Student: What is the target?

Tutor: It is a nucleotidyltransferase domain-containing protein from Bacillota, possibly just one domain of it. Its sequence is: MEQAIWEELAEGMANILGDKLEAVILYGSYARGTQDAESDIDIALILRGKPDRNTADHLQDFLTDMDIKHGKLFSVVDIDADRFVRLQNVLPFYRNIQTEGVVLWKTA

Student: And the site?

Tutor: It spans a strand (Val77 to Ile79), a helical stretch (Asp82, Arg83, Arg86, Leu87), a loop (Val90, Leu91) and another helical stretch (Pro92 to Tyr94). The structures and binding effects we discuss, however believable, are computed rather than measured.

Student: The binder is a nanobody, numbered sequentially along its chain, and it starts as: EVKLVESGGGLVQPGGSLRLSCAASGSISSLEGTGWYRQTPGKQRDLVADILRDGILNYGDSVKGRFTISRDNTKNTVYLQMNSLKPEDTAVYYCYGVDEDPVKYWGQGTQVTVSS

The predicted pose of the binder on its target:
């Protein structure tokens, strides 16, 4: 049920972002299992570099389509892969993603 | 050494608003992250909000939609606008910062009390 949504999300993001995508991580209330009907779906994208404008626009269109299709708001943040590794034990936001996050997709 | 000084705490009625300020002694734009935690007696500190160097904002679940964090790099100050305050928002609010090394810095804390 929700697993199909996660697979659809991760597959679409991987297709759009290509080599720049290191991981897709679900965090927040959905990762903890404490979500309610008004909860956003919180997603962290771990990226190797910034996507170009065309790729960023494509991703935004995809997320808008996902929002409409599933009646949910996907709240997505981009995180630089090197900064995530370096700061994950000191920045509260990164630490929370590391400790409670559910990896939906990860590059080999 | 970065020094962080909070101000703006106080007593407010439920439904009211407060604006917290955190002034930094160094350039706040060079910090990897800065923001606010809060702590009630006998509880762990909870993340309230932070803002990262690249502009990413993060809020605790209990404050989303009611609190807004912002940063003014020219004034080396981080703000927390707190609206629709509830008694459960009563806590000591701490400003924090993380530099590039990384080293974490804490302010002294400012008391916010929401009571009728």
């Amino acid at each position: 049920m929700e697993q199909a949504i996660w697979e659809e999300l991760a597959e679409g993001m991987a297709n759009i972002l290509g080599d720049k995508l290191e991981a897709v991580i679900l965090y927040g209330s959905y990762a903890r299992g404490t979500q309610d009907a008004e909860s956003d779906i919180d997603i962290a994208l771990i990226l190797r570099g910034k996507p170009d404008r065309n790729t960023a626009d494509h991703l935004q269109d995809f997320l808008t389509d996902m929002d409409i299709k599933h009646g949910k708001l996907f709240s997505v943040v981009d995180i630089d892969a090197d900064r995530f590794v370096r700061l994950q034990n000191v920045l509260p936001f990164y630490r929370n993603i590391q400790t409670e996050g559910v990896v939906l997709w990860k590059t080999a | 050494e970065v020094k962080l000084v909070e101000s703006g705490g106080g007593l407010v009625q439920p439904g009211g608003s407060l604006r917290l300020s955190c002034a930094a002694s160094g350039s706040i734009s060079s910090l990897e992250g800065t923001g606010w935690y809060r702590q009630t007696p006998g509880k762990q500190r909870d993340l309230v909000a932070d803002i990262l160097r690249d502009g990413i904002l993060n809020y605790g679940d209990s404050v989303k939609g009611r609190f807004t964090i912002s940063r003014d790099n020219t004034k080396n100050t981080v703000y927390l606008q707190m609206n629709s305050l509830k008694p459960e928002d009563t806590a000591v609010y701490y400003c924090y910062g993380v530099d590039e090394d990384p080293v974490k810095y804490w302010g002294q804390g400012t008391q916010v009390t929401v009571s009728s």

Each trial mutates the parent, the best design so far. The starting design has no reliable docked position, so its residues have no known contacts. Would I56V, in CDR2, likely compromise its hold on the target?

Tutor: Unlikely; the predicted hold stays about the same. Valine is one methylene shorter, and the variant still finds no definite position. The parent stays.

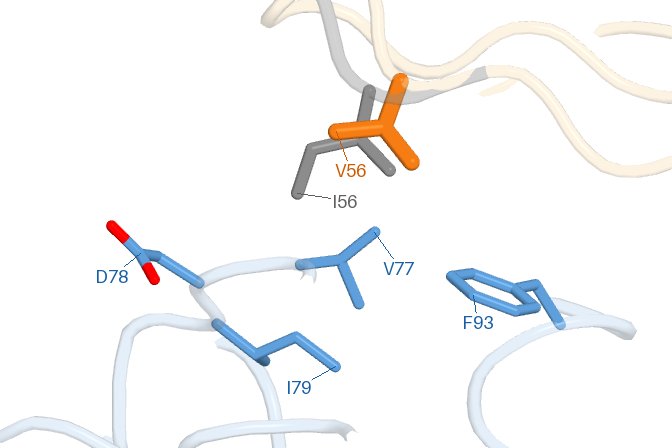
I56V near target Val77 and Phe93, with the old side chain gray, the new one orange and target residues blue. Throughout, dashed lines are the polar contacts of just the one model drawn; the text counts only contacts that most of the models share.

Student: Could G33F, in CDR1, weaken the interaction?

Tutor: Yes, it is predicted to weaken it. Docking remains uncertain, though a ring may be hard to fit where glycine had no side chain.

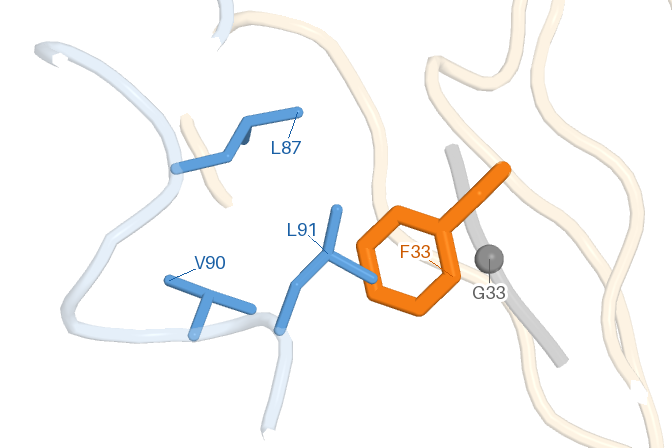
G33F with target Leu87, Val90 and Leu91.

Student: Any binding penalty from V98M, in CDR3?

Tutor: Yes, a predicted penalty. Methionine is longer and more flexible than valine, but there is no dependable complex to show why that matters.

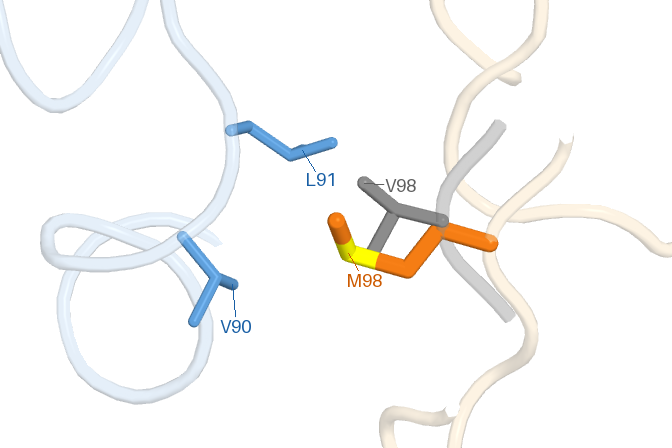
V98M with target Val90 and Leu91.

Student: Where does a variant with G33I in CDR1 and D50Y in CDR2 land relative to the parent?

Tutor: Below it in the predictions, and still without a settled position. Both mutations add bulk, and this trial cannot divide the blame.

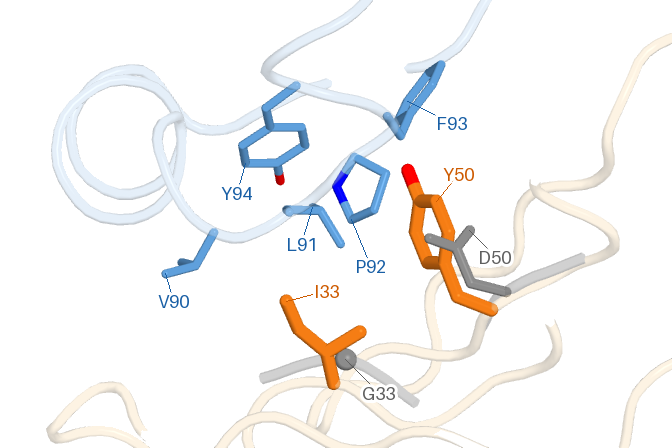
G33I and D50Y with target Val90 through Tyr94.

Student: Would E32Y in CDR1, together with D54H in CDR2, likely compromise the hold?

Tutor: Yes, the modelled hold loosens. Two acids give way to rings, but docking is too uncertain to say which matters.

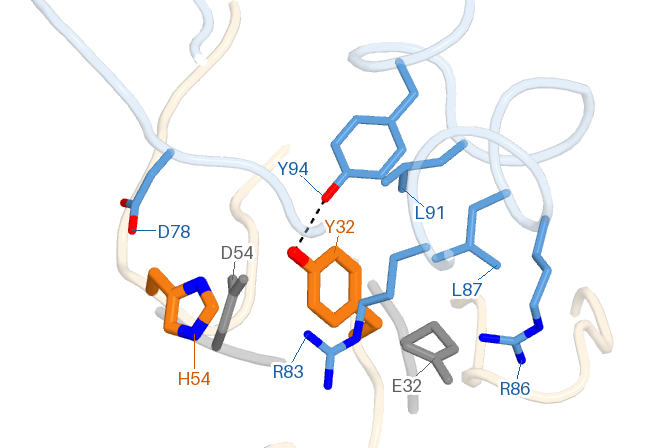
E32Y and D54H with target Arg83, Arg86 and Tyr94.

Student: Could E32K, a charge reversal, weaken the interaction?

Tutor: Yes, it is expected to. Both replacements of Glu32 remove a negative charge, which might suit the site's arginines, though no trustworthy contacts confirm that here.

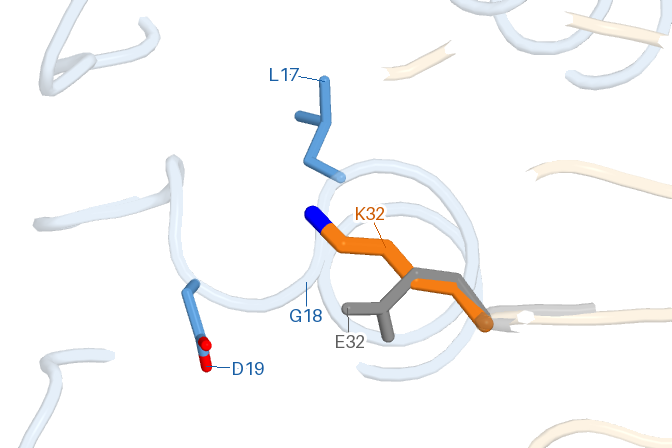
E32K with target Leu17, Gly18 and Asp19, the old binder laid onto the new pose.

Student: Any penalty from D54G alone?

Tutor: Yes, a computed penalty. Glycine removes a charge and frees the backbone, but the binder remains unplaced and the cause unclear. We still have the starting design as parent.

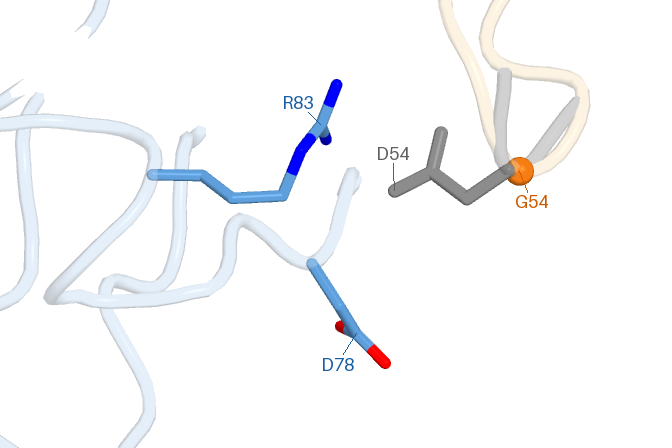
D54G with target Asp78 and Arg83.

Student: Where does T34V in CDR1, paired with E100Y in CDR3, land?

Tutor: Above the parent in the predictions, so both mutations carry forward. The binder now docks convincingly. Its Tyr100 lies against target Arg86 and makes a backbone hydrogen bond with it, while its Val34 has no lasting target contact. An aromatic ring is a good partner for arginine's long side chain, but valine could be shaping CDR1, so neither gets sole credit.

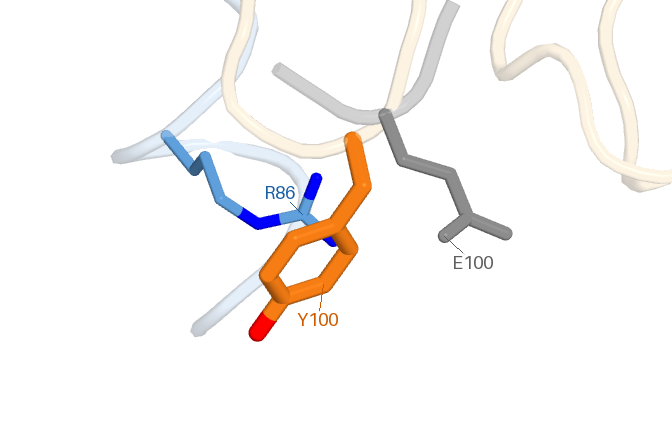
E100Y with target Arg86.

Student: In this parent, binder Asp54 forms a salt bridge with target Arg83 and a hydrogen bond to target Tyr94. Would D54W likely compromise the hold?

Tutor: Unlikely; the modelled hold is about the same, and the parent stays. Tryptophan loses both bonds and only grazes Arg83. Meanwhile binder Glu32 and Tyr100 settle against Arg83, and binder Asp101 gains a backbone hydrogen bond with target Arg86. That arginine loses its salt bridge to Glu32, but also its unfavorable closeness to binder Arg53. The gains and losses may cancel.

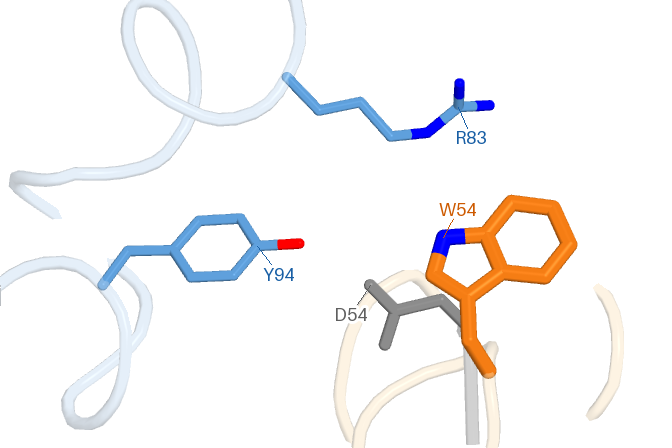
D54W with target Arg83 and Tyr94.

Student: Binder Pro102, in CDR3, rests against target Leu87 and Val90. Could P102Y weaken the interaction?

Tutor: Yes, it is predicted to weaken it greatly, and the binder no longer docks reliably. Perhaps a broad, rigid ring cannot fit against those side chains.

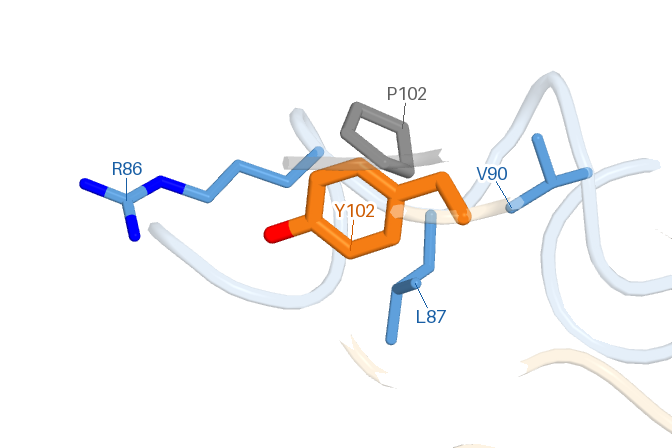
P102Y with target Arg86, Leu87 and Val90.

Student: Any penalty from P102R, replacing that same proline beside Leu87 and Val90?

Tutor: None; it is a predicted bonus, and this becomes the parent. Arg102 keeps only the Val90 contact. Binder Tyr37 also leaves target Pro92, and binder Tyr96 loses a hydrogen bond to Val90's backbone, so the contacts don't explain the gain. Arginine's slender, flexible chain may at least fit where tyrosine's ring does not.

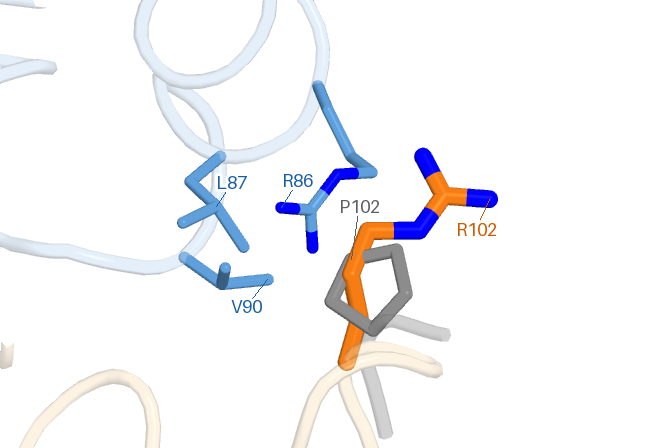
P102R with target Arg86, Leu87 and Val90.

Student: Binder Gly33 just brushes target Leu91. Where does G33R land?

Tutor: Far below the parent in the predictions, with no dependable docking left. Phenylalanine also fared worse here, as did isoleucine in its pair. I infer that there is little room for a side chain, or that CDR1 needs glycine's backbone freedom.

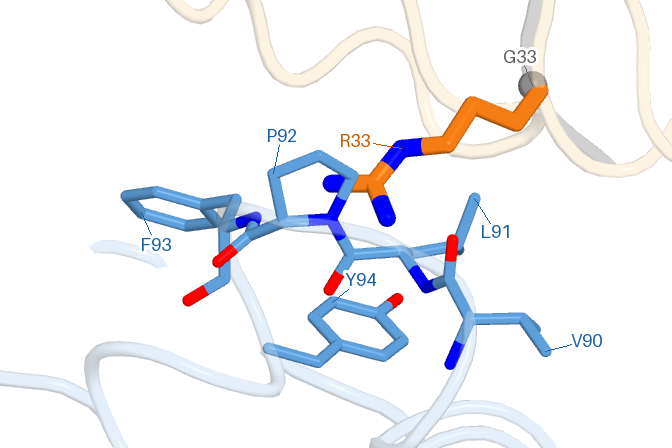
G33R with target Val90 through Tyr94, the variant laid onto the earlier design's pose.

Student: Binder Leu52, in CDR2, sits against target Leu91, Phe93 and Tyr94. Would L52Y likely compromise the hold?

Tutor: Unlikely; the predicted hold tightens, and Tyr52 carries forward. It keeps all three contacts and adds a hydrogen bond to Phe93's backbone, while binder Ile56 gains contact with Tyr94. Tyrosine probably suits this patch because it can cover greasy side chains and also satisfy a polar backbone group.

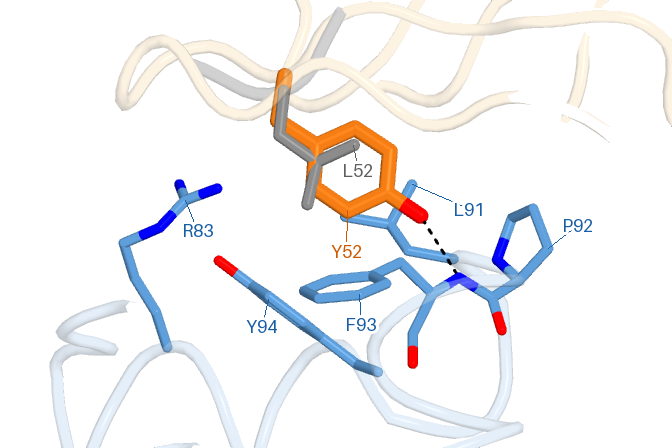
L52Y with target Leu91, Phe93 and Tyr94.

Student: Binder Asp54 still pairs with target Arg83 and hydrogen-bonds to target Tyr94. Could D54S weaken the interaction?

Tutor: Unlikely; it is predicted to strengthen it, giving us a new parent. Ser54 makes no persistent target contact. Instead, binder Glu32 leans on Arg83, binder Tyr96 meets target Pro92, and binder Tyr100 hydrogen-bonds to target Asp82. Glu32 gives up its salt bridge with target Arg86, and binder Ile56 leaves Tyr94.

Serine may let its neighbors settle better. Small size alone is no rule, since glycine fared worse, though in the undocked starting design. With tryptophan's tie, this suggests Asp54's bonds are dispensable once the binder is docked.

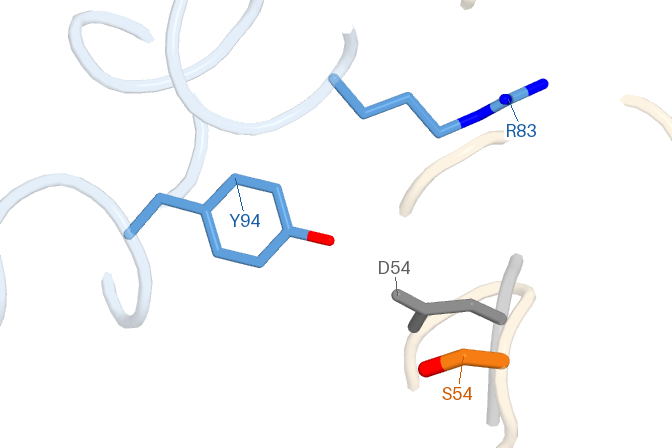
D54S with target Arg83 and Tyr94.

Student: Binder Asp50 makes only glancing contact with target Pro92. Any penalty from D50Y on its own?

Tutor: Yes, a large predicted penalty, and the docking becomes unreliable. The ring may crowd Pro92 or neighboring binder residues, which also fits the earlier pair containing D50Y. A light contact need not mean spare room.

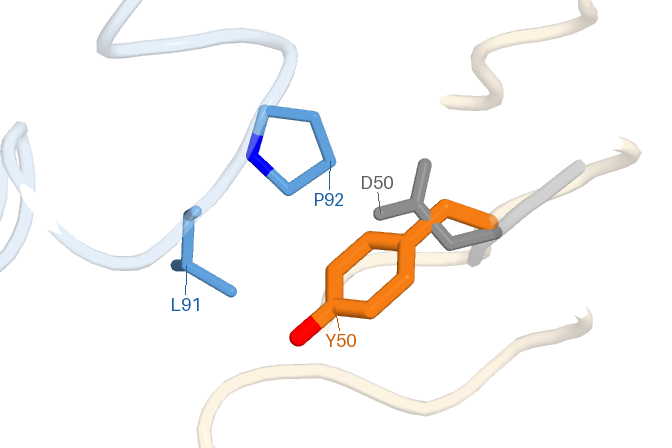
D50Y with target Leu91 and Pro92, the variant laid onto the earlier design's pose.

Student: Binder Asn58, in CDR2, lies against target Phe93. Where does N58V land?

Tutor: Below the parent in the predictions, so Asn58 stays. Valine still touches Phe93, but binder Tyr96, Val98 and Lys104 lose their contacts with target Pro92, Leu91 and Val90, respectively. Its branched shape may tilt the binder, so a greasier residue beside a ring is not automatically better.

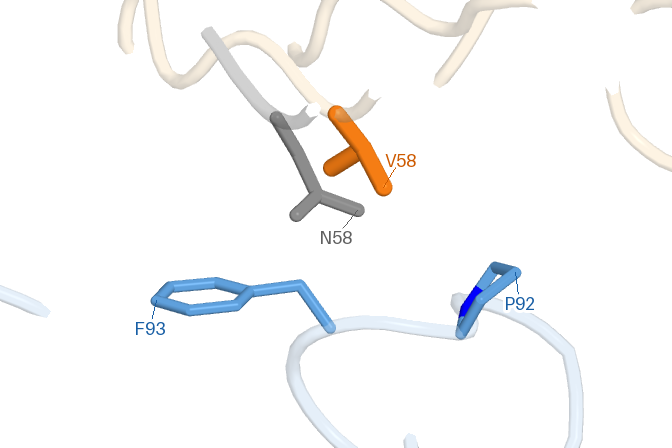
N58V with target Pro92 and Phe93.

Student: Binder Tyr52 covers target Leu91, Phe93 and Tyr94, and hydrogen-bonds to Phe93's backbone. Would Y52L likely compromise the hold?

Tutor: Yes, the computed hold loosens. Leucine touches the same residues but loses the hydrogen bond. Binder Tyr96 and Val98 also part from target Pro92 and Leu91, and binder Tyr100 loses its bond to target Asp82. Tyrosine wins in both directions, which suggests it helps seat the wider interface.

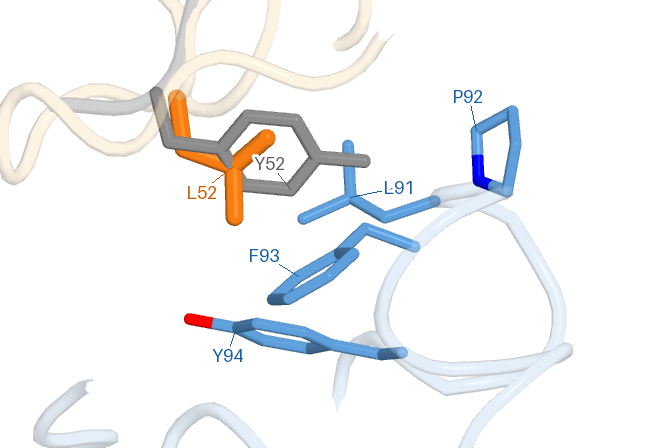
Y52L with target Leu91, Phe93 and Tyr94.

Student: Which design is best overall?

Tutor: The one carrying T34V, L52Y, D54S, E100Y and P102R. It is predicted to bind far better than the start, with a confidently modelled interface. Its sequence is: EVKLVESGGGLVQPGGSLRLSCAASGSISSLEGVGWYRQTPGKQRDLVADIYRSGILNYGDSVKGRFTISRDNTKNTVYLQMNSLKPEDTAVYYCYGVDYDRVKYWGQGTQVTVSS

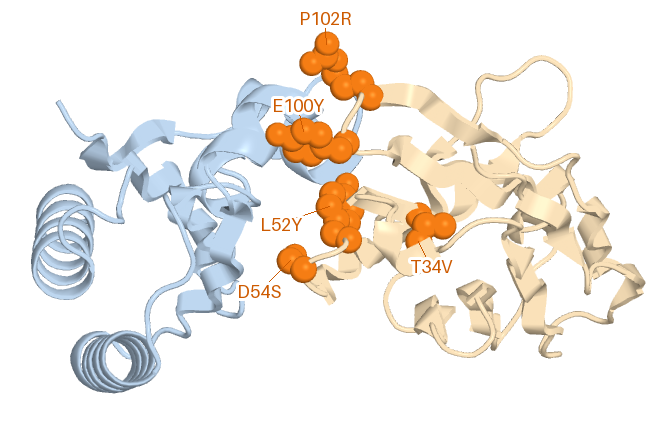
The whole final complex, with the target pale blue, the binder pale orange and side chains that differ from the start as orange spheres.

Student: So what does this target want from a binder?

Tutor: The predictions favor covering its hydrophobic stretch from Val90 to Tyr94. The best-supported choice is tyrosine at binder position 52, combining a ring with a hydrogen bond to the target's backbone. Around it, binder Leu47 and Tyr96 meet Pro92, Val98 meets Val90 and Leu91, and Ile56 and Asn58 meet Phe93, with Ile56 also reaching target Val77. The long chains of binder Arg102 and Lys104 rest on Val90.

On the charged helix, the models favor acids and an aromatic ring. Binder Glu32 forms a salt bridge with target Arg83, and binder Asp101 with target Arg86. Binder Tyr100, which arrived with Val34, lies against both arginines and hydrogen-bonds to target Asp82. Binder Arg53 and Arg102 sit near like charges, so the match is imperfect.

The predictions also favor serine at binder position 54 and keeping glycine at 33. They argue against tyrosine at 50 or 102, valine at 58 and, on weaker evidence from the undocked start, lysine at 32 or methionine at 98.